# Mutating a minibinder against a DUF4157 protein

The target is a DUF4157 domain-containing protein from Alphaproteobacteria.

Target sequence: MWIPTGLTVADENYHLKTNTKIYSLGHNRYCAVLKSANLFIGYRNIDVYVSNKYMPGSCEHESIMNHENIHVQIFRDTLYKHAFGIEKAIRQRAKRIGPVYLRSADAAANKIERLLDAQIRPLFKRMSQDITRKNARIDTKSNYRREQAMCSNW

Starting binder: SKIPLFIFILINLGVPDFSKEEKEQLKEILKALNSGDEEEFFKLLEEARKSFSEEHKHVLDFVDEFEEMLSKQ

The two are predicted to dock like this:
Amino acid sequence: MWIPTGLTVADENYHLKTNTKIYSLGHNRYCAVLKSANLFIGYRNIDVYVSNKYMPGSCEHESIMNHENIHVQIFRDTLYKHAFGIEKAIRQRAKRIGPVYLRSADAAANKIERLLDAQIRPLFKRMSQDITRKNARIDTKSNYRREQAMCSNW
Amino acid sequence: SKIPLFIFILINLGVPDFSKEEKEQLKEILKALNSGDEEEFFKLLEEARKSFSEEHKHVLDFVDEFEEMLSKQ
């Protein structure tokens, strides 16, 4: 017997900022060179909800909390799993971004940032998809049935 | 309960890498941020602003801006 009893939600996010050296070449020509790239990636919050039908301290509440804590662990572990590959990919991409020549200093710097963001977006999406797959594996009818069999007052 | 969790990926290309001390300071700043300890976060950030090399100080501005962005929710 399967029933919805808890929920874990995470606000997945990343924030990128690049720092560039700008050279004025005269005649409204500029060259931007990437000097560093700074990225935060992760979750603004991971929220766990448990149905108020089940009192704290009951067998059922503890069973629900154990299940939802596995979701929390999946979010944490999956972030660390993907972090190394994301860093490596961004570093390799950043090393291959050559100087950018444009007629606006801001446009040149912005182009560099967009090139790196284009690298990050699919990697972040892949991490999010991996999270979705892993979370779904513990939300199966058979897994809920196995977990709920430990308690008798559902 | 709400639990923030972030990691830094900080890449230096045209400037020297962070010193050992700077890496430790960044580690403690991230720990304070992820624990929600705003007082410790700003204390550590101010200490880092006094000691970070000039070519790395932009990282502290980035961290400060990110904390501000988180607090606007």

All structures and binding effects here are model predictions, so experiments might tell a different story.

## Design 1: L13->S and G14->A

Together, L13->S and G14->A come out far behind the starting binder in the prediction. Binder L13 originally rests against target L34, K35 and A94, and both loop positions hydrogen-bond to the K35 backbone. The mutant cannot be placed reliably. Lost hydrophobic bulk or lost glycine flexibility could be responsible, and the starting binder remains the current lead.

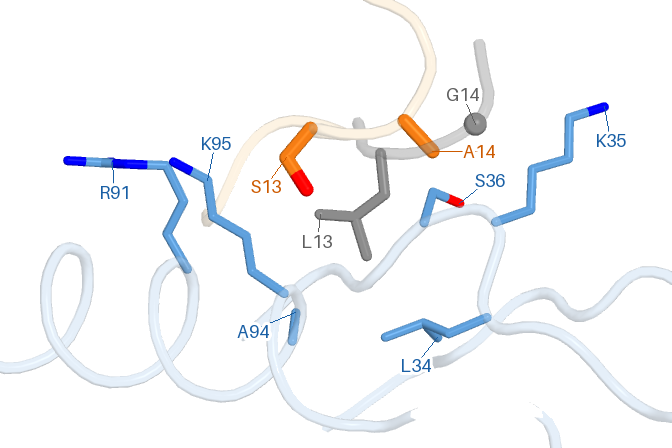
L13->S and G14->A near target L34, K35 and A94, with old side chains gray, new ones orange and target residues blue. In every panel, a dashed line is a polar contact in that particular model; the text goes by what most predictions agree on, which may be fewer bonds.

## Design 2: L30->N

L30->N is expected to reduce affinity sharply. The leucine, in the binder's first helix, only grazes target F40, and asparagine finds no lasting partner. Binder I7, L10 and L13 also lose contacts, so the polar replacement may unsettle the packing that supports the binding strand.

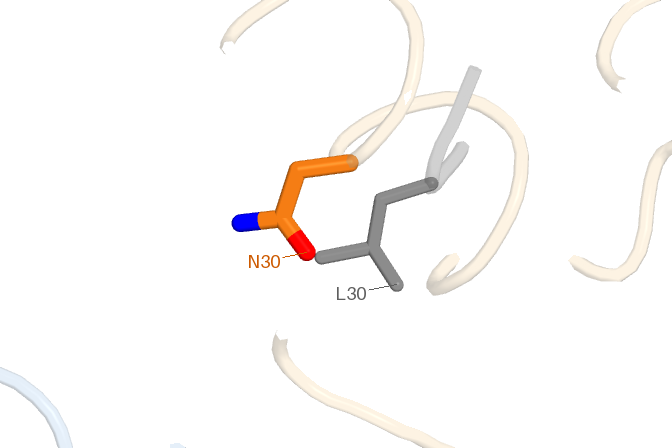
L30->N, with the old binder overlaid on the new pose and no target residue near enough to show.

## Design 3: L33->M

With L33->M, the design falls behind the current lead in the prediction. Either side chain reaches from the first helix to target F40, so the contacts leave the loss unexplained.

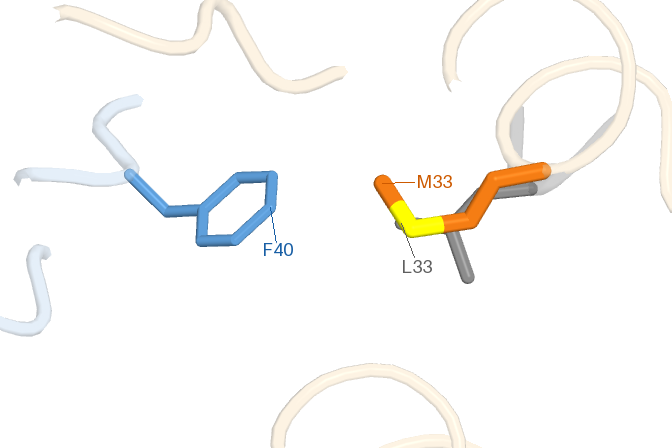
L33->M beside target F40.

## Design 4: F6->Y and V15->L

Combining F6->Y and V15->L is expected to enhance affinity greatly. On the binder's strand, tyrosine keeps the ring's contacts along target F40 through R44 and adds hydrogen bonds to target N13 and the R44 backbone. In the loop, the longer leucine settles against target K35, which valine only brushed. Both the added hydroxyl and the extra reach could contribute, and this design becomes the current lead.

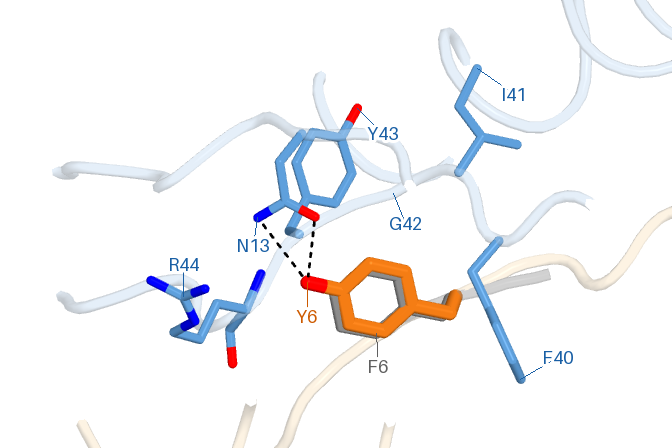
F6->Y among target N13 and F40 through R44.

## Design 5: L10->N

The prediction puts L10->N far behind the current lead. Leucine at this strand position only skims target A37, N38 and R91, whereas asparagine hydrogen-bonds to N38. But binder I11 leaves target I90, and binder E65 loses its salt bridge to target K17. The new polar contact apparently comes at the expense of the wider fit.

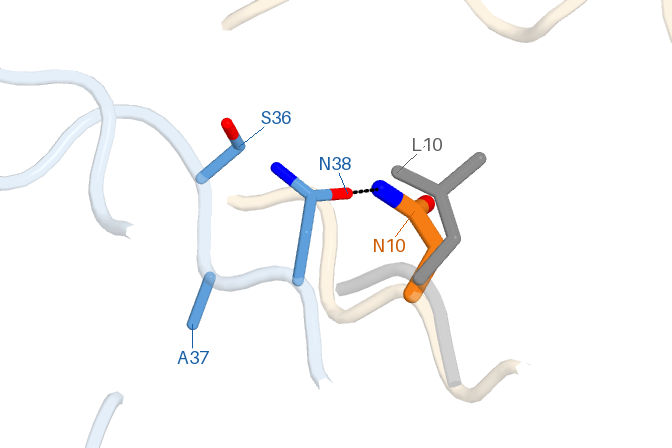
L10->N near target S36, A37 and N38.

## Design 6: P4->F

P4->F is expected to reduce affinity. Proline and phenylalanine both lie against target R44 from the binder's strand, and the contacts offer no clear reason why the aromatic ring fares worse.

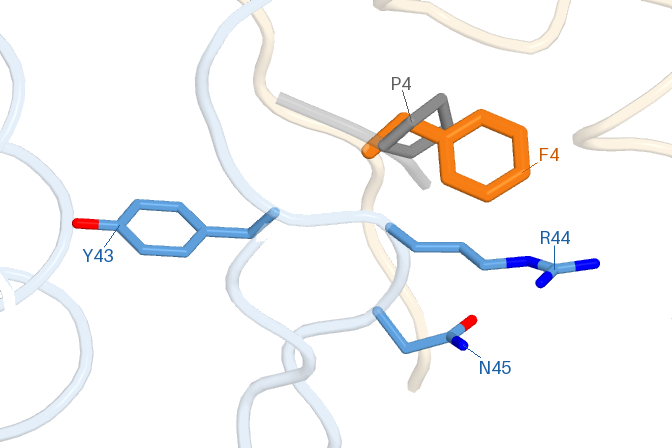
P4->F beside target Y43, R44 and N45.

## Design 7: L13->Y

L13->Y comes out behind the current lead in the prediction. This loop residue keeps target A94 but trades L34 and K95 for I90 and R91, and its backbone hydrogen bond moves from target K35 to A37. Binder G14 also loses its bond to K35, suggesting that the larger ring pulls the loop out of register.

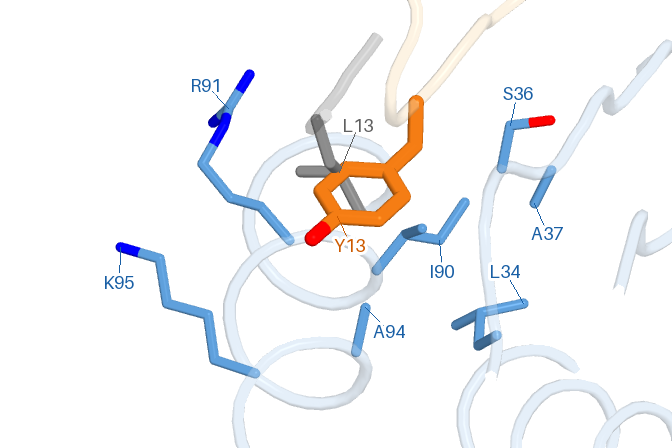
L13->Y near target L34, A37, I90, R91 and A94, with the old binder overlaid on the new pose.

## Design 8: L5->V

A large reduction in affinity is expected from L5->V. Leucine pairs with the backbone of target Y43 and nestles against Y43, R76 and L79. Valine makes only glancing contacts, and neighboring binder Y6 loses target N13 and F40. The shorter side chain probably cannot reach far enough to seat this part of the strand.

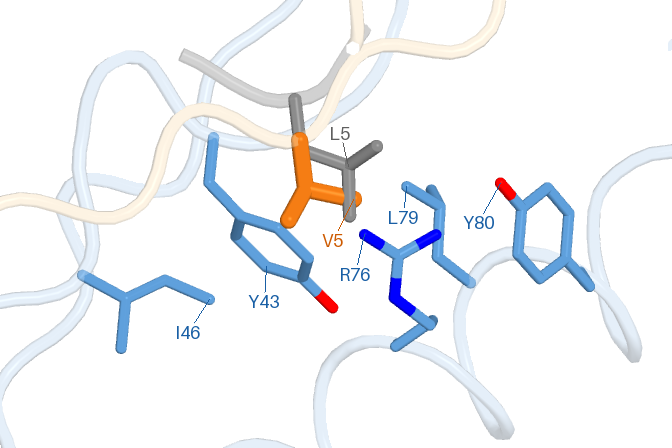
L5->V among target Y43, I46, R76 and L79.

## Design 9: I7->V

I7->V comes out about level with the current lead in the prediction. Valine preserves the backbone hydrogen bond to target I41 and the packing against L79, Y80 and A83. This site seems to accept either beta-branched hydrophobic residue, but the mutation is not carried forward.

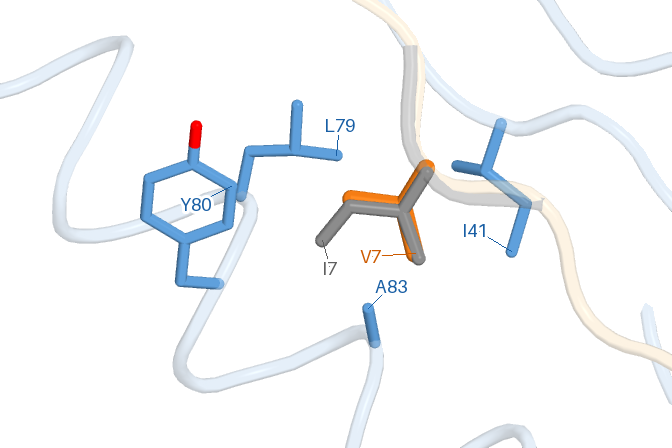
I7->V among target I41, L79, Y80 and A83.

## Design 10: Y6->F and V59->L

Pairing Y6->F with V59->L is expected to reduce affinity severely, and no dependable binding arrangement emerges. Position 6 gives up the hydroxyl that presumably bonds to target N13, while V59, in the binder's third helix, had only grazed target N38. The starting binder docks with F6 in the model, so the missing hydroxyl may not be the whole explanation.

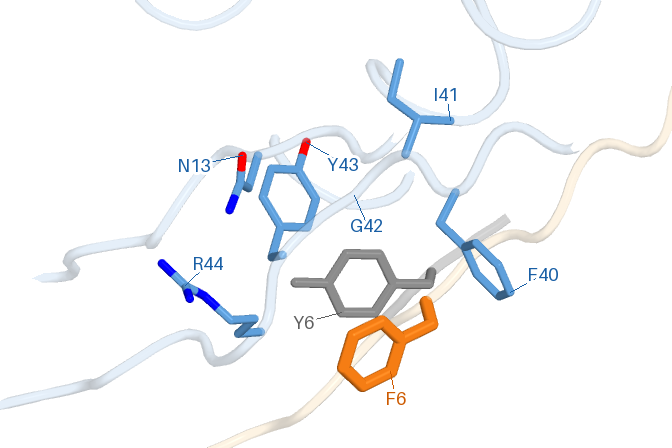
Y6->F among target N13 and F40 through R44.

## Design 11: S1->N and L30->R

S1->N with L30->R lands far behind the current lead in the prediction. Position 1 stays loosely near target I46, and position 30 swaps a faint contact with target F40 for one with Y80. These contacts explain little, though a second loss with a polar residue at 30 hints that the binder's fold prefers leucine there.

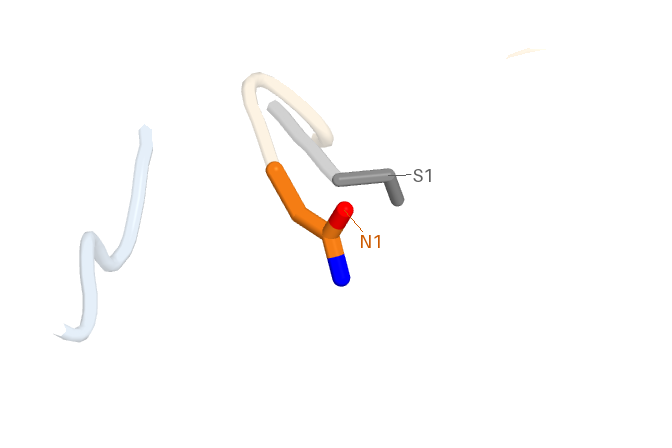
S1->N, with no target residue near enough to show.

## Design 12: P4->R

P4->R comes out ahead in the prediction. Arginine lies against target R44 as proline did, despite the like charge. Nearby, binder S1 gains a backbone hydrogen bond to target V48, and binder I3 meets target V72. Arginine may let the strand's end pair more fully; removing proline is not enough, given the phenylalanine result. This design becomes the current lead.

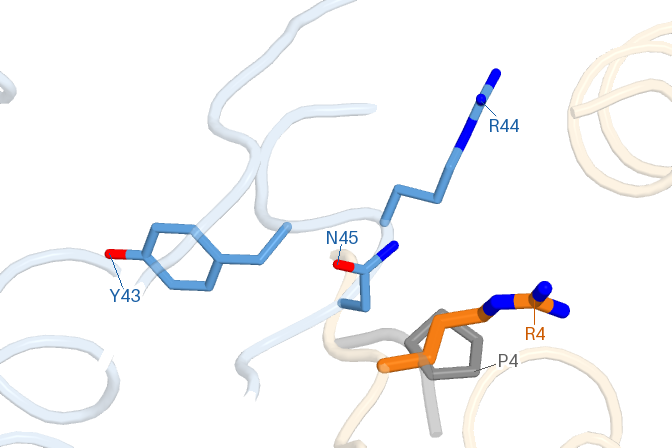
P4->R beside target Y43, R44 and N45.

## Design 13: D64->K

The charge reversal D64->K is expected to enhance affinity. Neither residue, in the binder's third helix, holds a contact with the target. Binder L15 gains target S36 and binder L30 gains target F40, but both contacts also appear in losing designs, so the cause is unclear. The mutation joins the current lead.

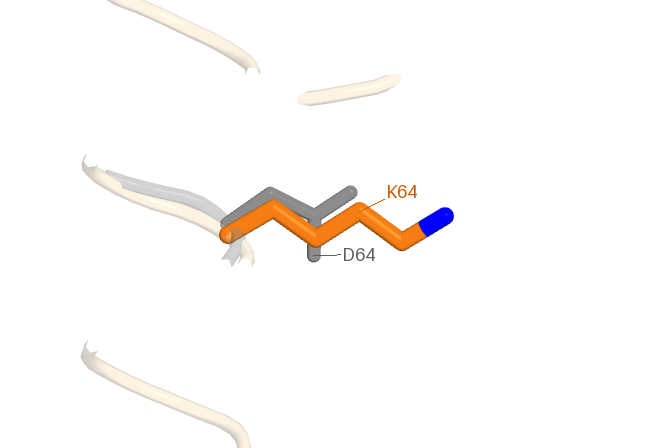
D64->K, with no target residue close enough to draw.

## Design 14: R4->E and F62->M

In the prediction, R4->E plus F62->M falls far behind the current lead. Glutamate only brushes target R44, despite their opposite charges. In the third helix, binder F62 had spanned target H15, L16, K17, N38 and F40, whereas methionine meets just N19 and N38. Either loss of packing could matter.

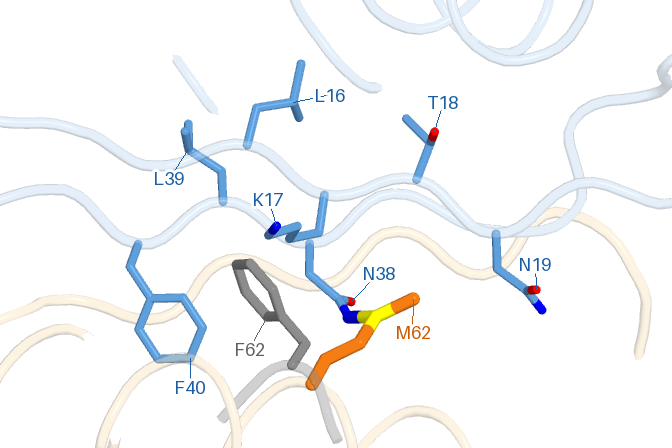
F62->M near target L16, K17, N19, N38 and F40.

## Design 15: Y6->H

Y6->H is expected to reduce affinity greatly. Histidine retains the hydrogen bond to the target's R44 backbone but loses the bond to N13 and the packing along F40 through R44. The binder shifts, with its S1 pairing to target V50 instead of V48. The smaller, more polar ring seems unable to hold the strand in register.

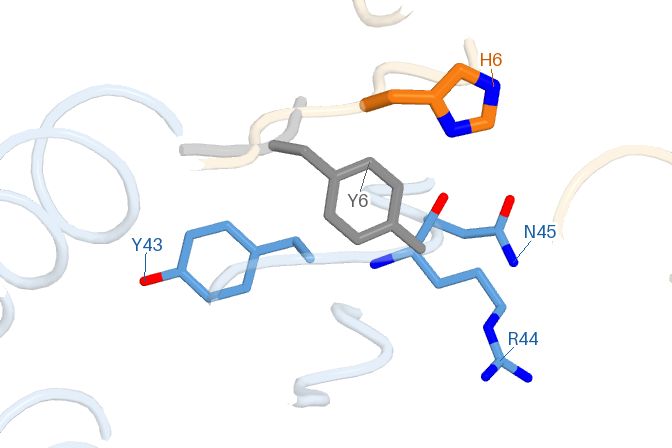
Y6->H near target Y43, R44 and N45, with the old binder overlaid on the new pose.

## Design 16: I11->K and F62->S

With I11->K and F62->S, the design comes out far behind the current lead in the prediction. Lysine keeps the strand's backbone bond to target A37 but brings a positive charge close to target R91. Serine hydrogen-bonds to target N38 while giving up the ring's other contacts. Repulsion and lost packing are both plausible causes.

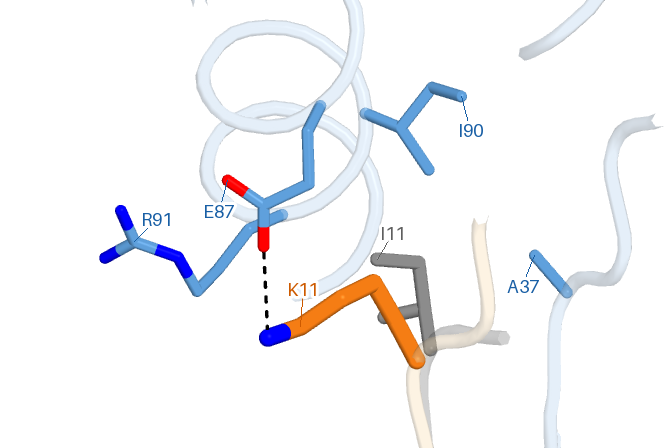
I11->K among target A37, E87, I90 and R91.

## Design 17: H58->N

H58->N leaves predicted affinity about unchanged. Histidine, in the third helix, hydrogen-bonds to target N19 and S36, while asparagine hardly reaches N19. Those bonds therefore seem to add little, and the current lead keeps H58.

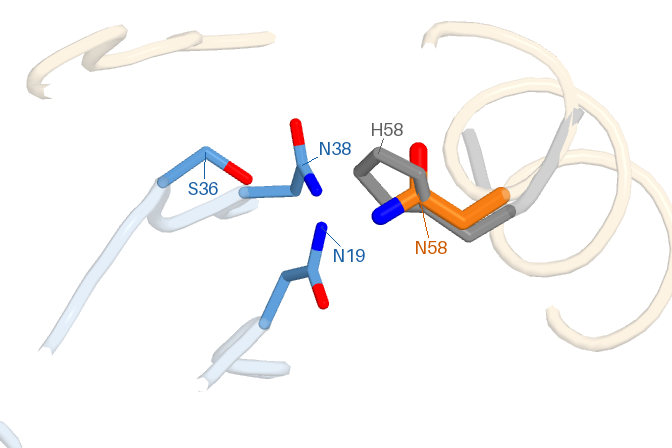
H58->N near target N19, S36 and N38.

## What this target wants from a binder

Design 13 is the best overall, carrying P4->R, F6->Y, V15->L and D64->K. It comes out far ahead of the starting binder in the prediction, with a confidently modelled interface.

Final binder: SKIRLYIFILINLGLPDFSKEEKEQLKEILKALNSGDEEEFFKLLEEARKSFSEEHKHVLDFVKEFEEMLSKQ

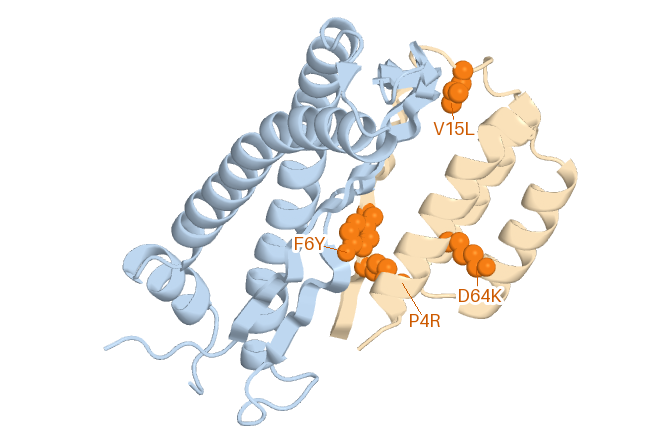
The final complex, with the target pale blue, the binder pale orange and side chains that differ from the start as orange spheres.

The predictions favor a binder strand and loop that pair, backbone to backbone, along target K35 through V48. On that strand they prefer leucine at 5 to reach target R76 and L79, and tyrosine at 6 to combine broad packing with a hydrogen bond to target N13. Arginine does best at binder position 4, and 7 accepts isoleucine or valine. Leucine is favored at 13 in the loop, and at 30 and 33 against target F40. Support for binder I11, G14, L15 and the aromatic F62 comes only from paired mutations, and the predicted benefit of K64 remains unexplained.

The predictions argue against shrinking binder positions 5 or 6, putting a large ring at 4 or 13, or making 10 or 30 polar. A positive charge beside target R91 is also suspect. New hydrogen bonds appear worthwhile here only when the surrounding packing and strand pairing largely survive.